The target is a transcriptional regulator from Planctomycetota, possibly a single domain of it. The binder is a nanobody, with three binding loops called CDR1, CDR2 and CDR3.

Target sequence: MLPVVELVRTLRLQAMIRGYRFVTKIWVSVGRETGMPVDQYRHALSMELSGELFENCQIDCVEDDGAEIKLDRMEGILVLPKCSS

Starting nanobody: QVQLVETGGGLVQAGGSLRLSCAASGRLSSDTPRAWFRQAPGTEREFVALITSSGLTIYADSVKGRFVISRDNDKNMAYLQMNSLKSEDTAIYYCGAPRDGVFSISDNPENYAYWGQGTQVTVSS

The target's site spans helical Gln14 and Arg18, strand residues Thr24, Lys25, Trp27, Gln58 and Asp72 to Ile77, and loop residues Tyr20, Leu78, Val79 and Lys82. Numbering is sequential along each chain, not an antibody scheme.

All structures and binding effects here are computed predictions, not measurements. Each trial changes the baseline, the best nanobody so far, beginning with a design that cannot be placed reliably on the target.

Problem. Trial 1 makes p.Ile105Val and p.Asn108Asp in CDR3, where neither residue has established contacts. Is the predicted result a better or a worse binder?

Solution. A worse binder. The variant also lacks a reliable pose, so contacts offer no explanation, and neither change can be singled out.

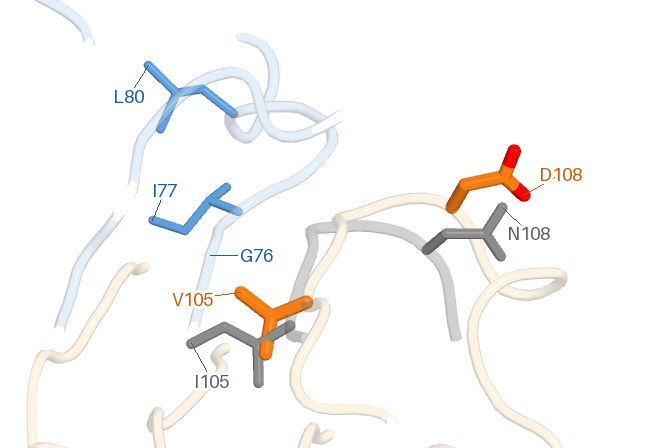
The p.Ile105Val and p.Asn108Asp changes near target Gly76, Ile77 and Leu80, with old side chains gray, new ones orange and target residues blue. Dashes in these pictures mark polar contacts in a single prediction; the text counts only contacts that most of the models share.

Problem. Trial 2 makes p.Ser53Asp in CDR2, again without known contacts. Would this hurt the predicted grip?

Solution. Yes, it is expected to weaken binding. The placement remains uncertain, so the cost of the added negative charge cannot be traced to a contact.

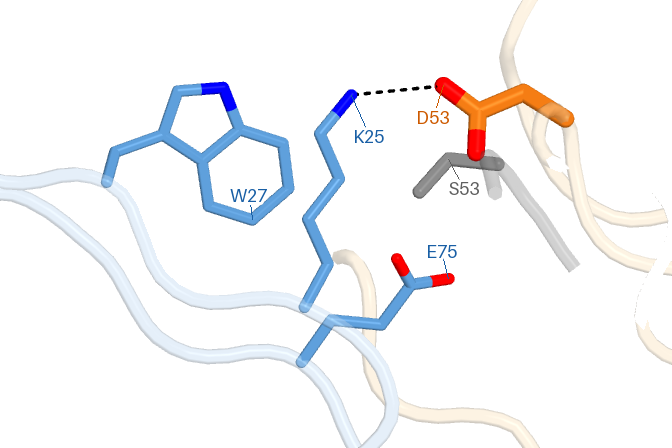
The p.Ser53Asp change with target Lys25, Trp27 and Glu75.

Problem. Trial 3 makes p.Gly101Ala in CDR3, where the glycine has no established partner. What is the predicted consequence for binding?

Solution. Improvement. A credible pose appears, with Ala101 grazing target Arg73. So light a contact explains little, but alanine restricts the backbone more than glycine and may steady the loop. This variant becomes the baseline.

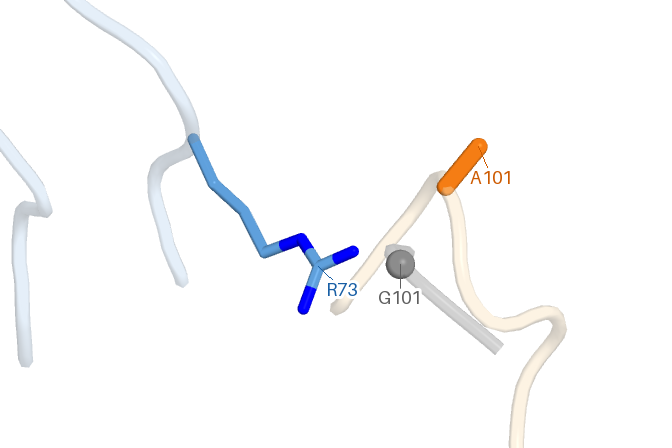
The p.Gly101Ala change beside target Arg73, with the designs superimposed.

Problem. Trial 4 makes p.Ser106Leu, replacing a CDR3 serine that rests against target Leu78. Is the variant predicted to bind more tightly than the baseline?

Solution. No, far less tightly, and its pose becomes unreliable. A leucine might seem to suit a hydrophobic neighbor, but there is probably too little room.

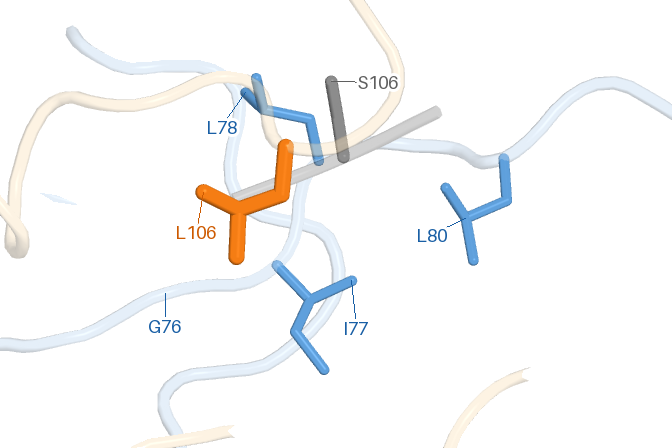
The p.Ser106Leu change overlaid near target Gly76, Ile77, Leu78 and Leu80.

Problem. Trial 5 combines p.Pro33Ser in CDR1 with p.Ser104Ala in CDR3. The proline brushes target Glu75, while the serine lies against target Tyr20 and hydrogen bonds to it. Does the model favor or disfavor this pair?

Solution. It predicts a worse binder, with no dependable pose. Losing the serine's hydroxyl or the proline's rigidity could be responsible.

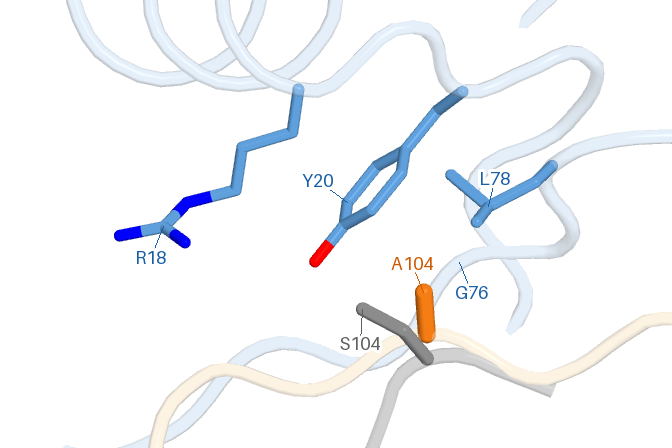
The p.Ser104Ala change with target Arg18, Tyr20, Gly76 and Leu78.

Problem. Trial 6 makes p.Ile58Leu in CDR2, where the isoleucine leans on target Ile77. Would the predicted grip suffer?

Solution. No, binding is expected to hold about steady. Leu58 only skims target Ile77, while binder Leu56 gains contact with target Thr24, perhaps compensating. The baseline keeps Ile58.

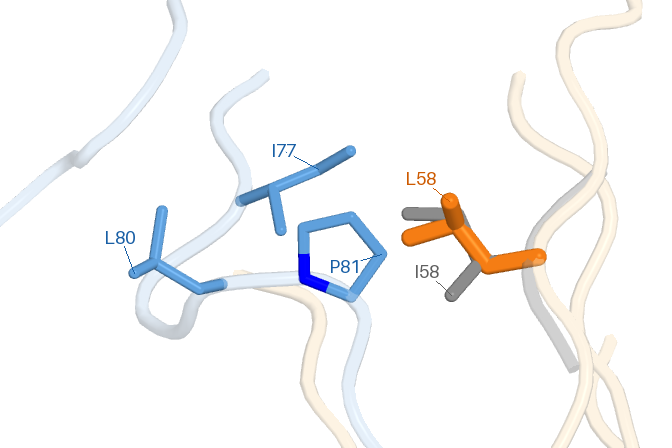
The p.Ile58Leu change with target Ile77, Leu80 and Pro81.

Problem. Trial 7 makes p.Ile105Trp in CDR3. The isoleucine contacts target Glu75 and Ile77, and its backbone hydrogen bonds to the backbones of target Gly76 and Leu78. Which word sums up the predicted effect?

Solution. Decline, and a large one. No trustworthy pose remains. Backbone pairing needs the chains close together, and the bulky indole ring probably pushes them apart.

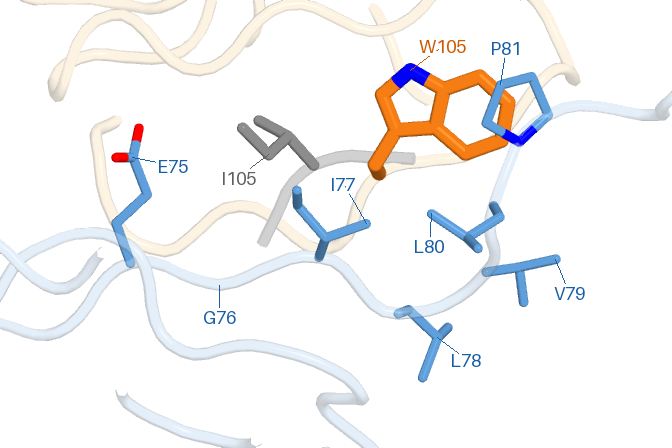
The p.Ile105Trp change beside target Glu75 through Pro81.

Problem. Trial 8 combines p.Val102Tyr and p.Ile105Val in CDR3. Val102 just reaches target Arg18, while Ile105 contacts target Glu75 and Ile77 and pairs with the target backbone. Is tighter binding predicted?

Solution. Yes, tighter than the baseline. Tyr102 spreads across target Gln14, Arg18 and Met74. Val105 gives up target Ile77 but retains Glu75 and the backbone pairing. Binder Ser29, Asp31 and Ser54 gain hydrogen bonds to target Arg73, Trp27 and Gln58, respectively. Binder Asp100 loses its backbone bond to target Arg73, and binder Ser104 its packing against target Tyr20.

The ring's broader coverage is a plausible reason for the gain, though neither change is tested alone. Both carry forward.

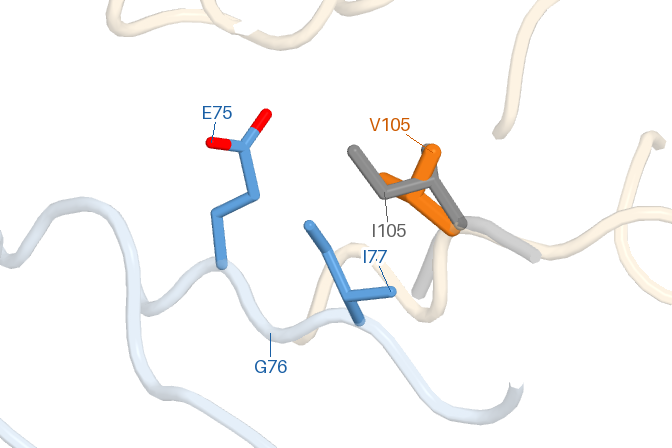
The p.Ile105Val change with target Glu75, Gly76 and Ile77.

Problem. Trial 9 makes p.Leu56Thr in CDR2, where the leucine sits against target Ile77. Should we expect a better or a worse binder?

Solution. A worse one, by prediction. Thr56 makes only marginal contact with target Ile77, suggesting that a shorter, more polar side chain covers this hydrophobic spot poorly.

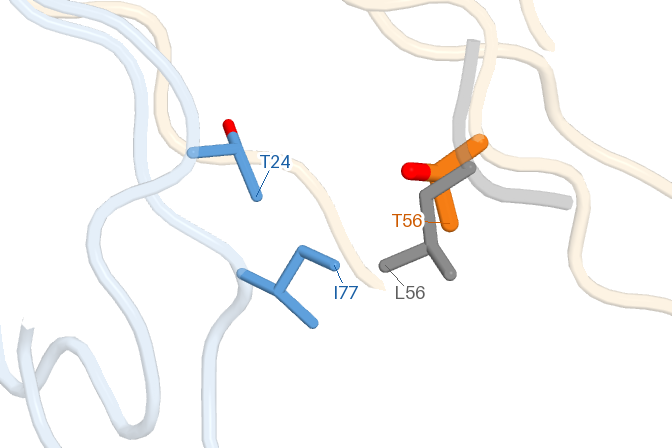
The p.Leu56Thr change with target Thr24 and Ile77.

Problem. Trial 10 makes p.Phe103Lys in CDR3. The phenylalanine nestles against target Trp27, Arg73 and Glu75, and its backbone hydrogen bonds to target Tyr20 and to the backbones of Met74 and Gly76. Would the change hurt the modelled grip?

Solution. Yes, predicted binding weakens greatly, and the pose is no longer dependable. Lysine probably cannot replace the ring's flat surface, and its charge may repel target Arg73.

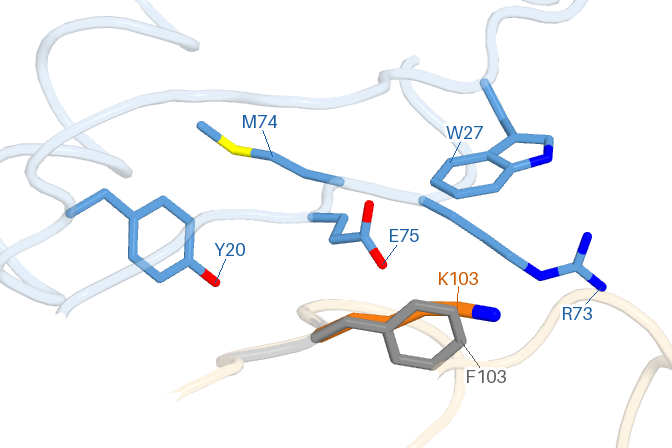
The p.Phe103Lys change with target Tyr20, Trp27, Arg73, Met74 and Glu75.

Problem. Trial 11 makes p.Phe103Tyr, replacing the same ring beside target Trp27, Arg73 and Glu75. What happens to predicted binding?

Solution. Improvement, by a wide margin. Tyr103 keeps the phenylalanine's contacts and adds a hydrogen bond to target Arg73. Binder Ser54 also gains contact with target Thr24 and a backbone hydrogen bond to target Glu75. The hydroxyl seems to supply a polar partner without disturbing the ring's fit. This is the new baseline.

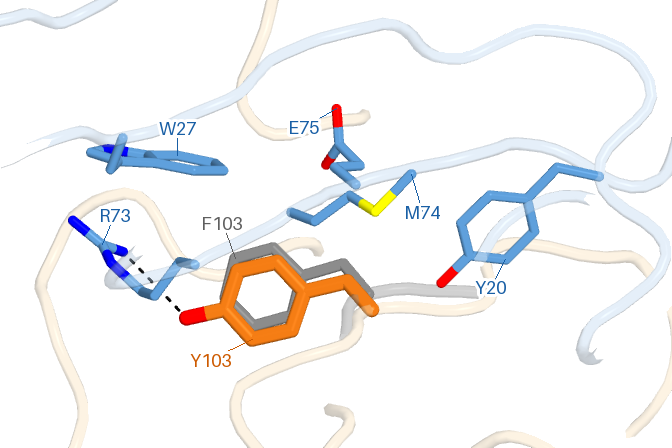
The p.Phe103Tyr change with target Tyr20, Trp27, Arg73, Met74 and Glu75.

Problem. Trial 12 combines p.Thr52His in CDR2 with p.Ser106Thr and p.Asp107Asn in CDR3. Thr52 grazes target Glu75 and Ile77, Ser106 rests on target Leu78, and Asp107 brushes target Val79. Is the variant computed to bind more tightly?

Solution. No, much less tightly, and it cannot be placed with confidence. Added bulk at binder position 52 or 106, or the lost charge at 107, could each contribute.

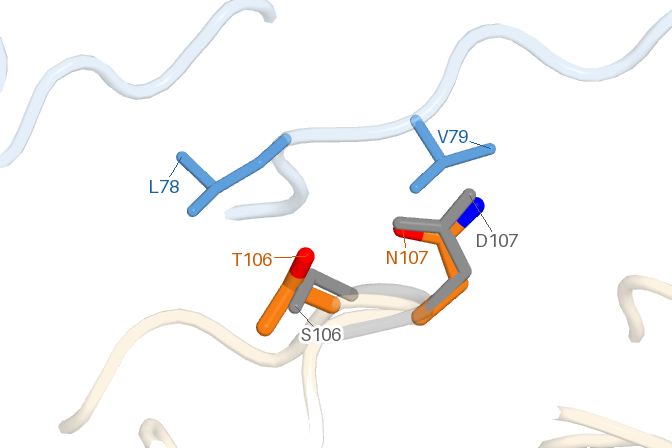
The p.Ser106Thr and p.Asp107Asn changes overlaid near target Leu78 and Val79.

Problem. Trial 13 makes p.Ser106Arg alone, at the CDR3 contact with target Leu78. Does that give a better or a worse predicted binder?

Solution. A far worse one, without a reliable pose. Hydrophobic leucine and charged arginine both fare badly here, which points to size as the likely difficulty.

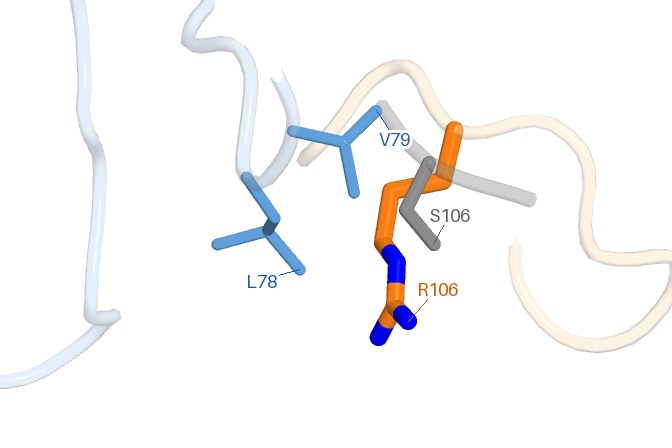
The p.Ser106Arg change with target Leu78 and Val79.

Problem. Trial 14 makes p.Pro33Gly in CDR1, where the proline lightly touches target Glu75. Would this loosen the predicted hold?

Solution. Yes, weaker binding is expected. Gly33 still grazes target Glu75, but other contacts shift. Binder Asp31, Thr32 and Tyr102 gain interactions with target Trp27, Arg73 and Leu71, respectively. Binder Tyr103 loses its packing against target Trp27 and its hydrogen bond to Arg73, and binder Ser54 loses its bond to target Glu75. Proline's rigidity may help position the surrounding loops, which would also fit trial 5.

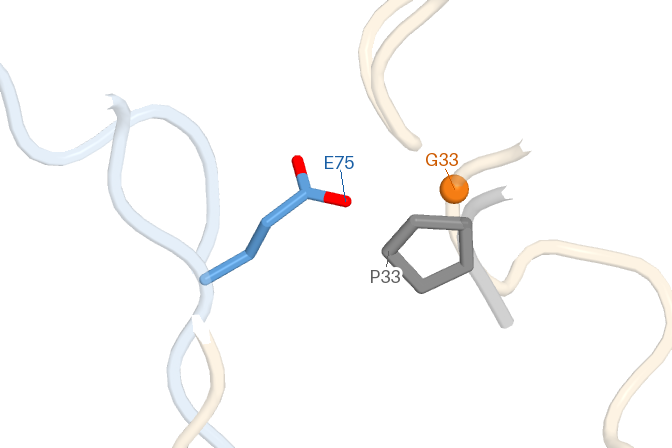
The p.Pro33Gly change beside target Glu75.

Problem. Trial 15 makes p.Ser53Tyr in CDR2. The serine tucks against target Trp27 and hydrogen bonds to target Glu75 through both side chain and backbone. What verdict describes the predicted consequence?

Solution. Decline, a steep one, with no credible pose left. Tyrosine is probably too large for this spot. The nearby target Glu75 may also explain why a negatively charged aspartate fared poorly in trial 2.

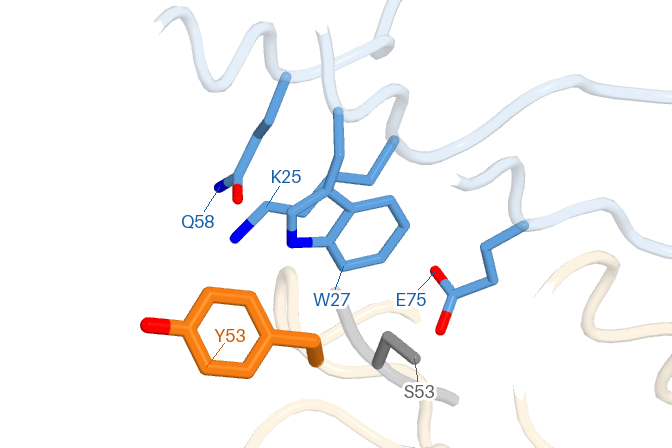
The p.Ser53Tyr change with target Lys25, Trp27, Gln58 and Glu75.

Problem. Trial 16 makes p.Tyr103Trp in CDR3. The tyrosine contacts target Trp27, Arg73 and Glu75, hydrogen bonds to target Tyr20 and Arg73, and pairs with the target backbone. Does the model predict tighter binding?

Solution. No, far looser. Trp103 keeps the packing and backbone pairing but loses the bonds to target Tyr20 and Arg73. Binder Asp31 loses its salt bridge with target Arg73, and binder Ser54 its contacts with target Thr24 and Glu75. The larger ring, lacking the hydroxyl, seems to unsettle this polar network.

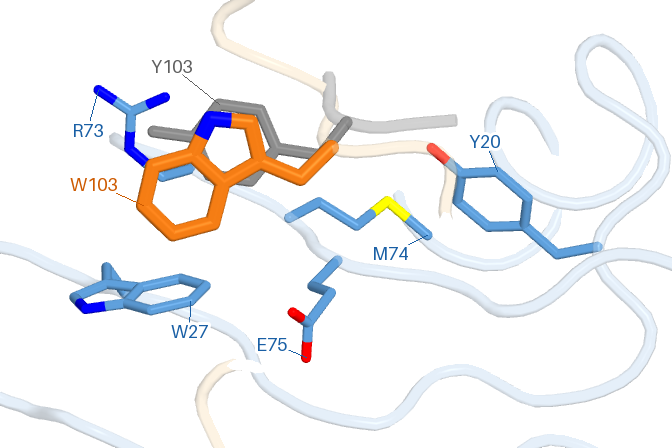
The p.Tyr103Trp change with target Tyr20, Trp27, Arg73, Met74 and Glu75.

Problem. Trial 17 combines p.Ser29Pro in CDR1, p.Ser54Thr in CDR2 and p.Ala101Pro in CDR3. Ser29 skims target Arg73. Ser54 contacts target Thr24 and Gln58, with backbone hydrogen bonds to target Gln58 and Glu75. Ala101 lies against target Arg73 and pairs with the backbone of target Met74. Is the predicted binder better or worse?

Solution. Better. Pro29 sits more fully against target Arg73, while Pro101 gives up that contact but keeps the backbone bond. Thr54 lies against target Lys25 and Gln58, losing the serine's hydrogen bonds and Thr24 contact. Binder Asp31 gains packing against target Trp27. The prolines may stiffen their loops favorably, but no single change can take the credit. All three are kept.

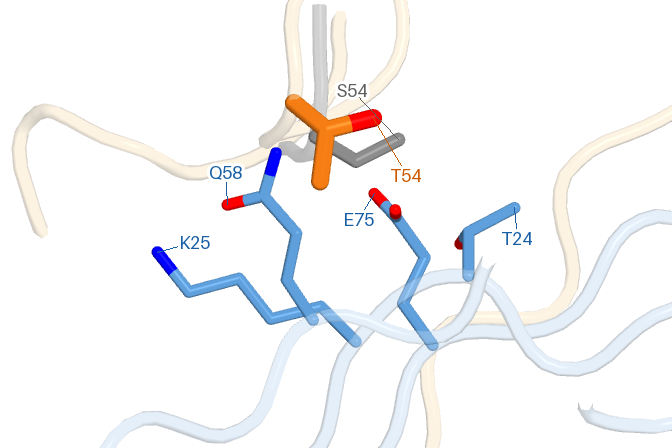
The p.Ser54Thr change with target Thr24, Lys25, Gln58 and Glu75.

The trial 17 design is the best overall, with a confidently modelled interface and far better predicted binding than the start. It carries p.Ser29Pro, p.Ser54Thr, p.Gly101Pro, p.Val102Tyr, p.Phe103Tyr and p.Ile105Val.

Final nanobody: QVQLVETGGGLVQAGGSLRLSCAASGRLPSDTPRAWFRQAPGTEREFVALITSTGLTIYADSVKGRFVISRDNDKNMAYLQMNSLKSEDTAIYYCGAPRDPYYSVSDNPENYAYWGQGTQVTVSS

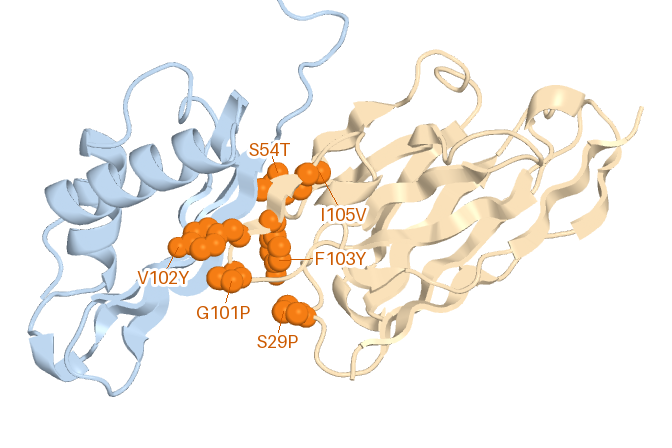
The final complex, with the target pale blue, the binder pale orange and side chains that differ from the start as orange spheres.

For this target, the predictions favor a CDR3 whose backbone, at positions 101, 103 and 105, pairs with target Met74, Gly76 and Leu78. Binder position 103 does best with tyrosine, which lies against target Trp27, Arg73 and Glu75 and hydrogen bonds to Arg73. Around it, the favored design has a backbone-restricting residue at 101, a tyrosine at 102 reaching the target helix, a serine at 104 bonding to target Tyr20, and a compact branched side chain at 105.

In the other loops, the predictions favor a small, neutral serine at 53 beside target Glu75, hydrophobic side chains at 56 and 58 near target Ile77, and proline at 33. Binder Asp31 adds a salt bridge with target Arg73. They disfavor bulky replacements at 53, 105 and 106, aspartate at 53, lysine or tryptophan at 103, and glycine at 33 or 101.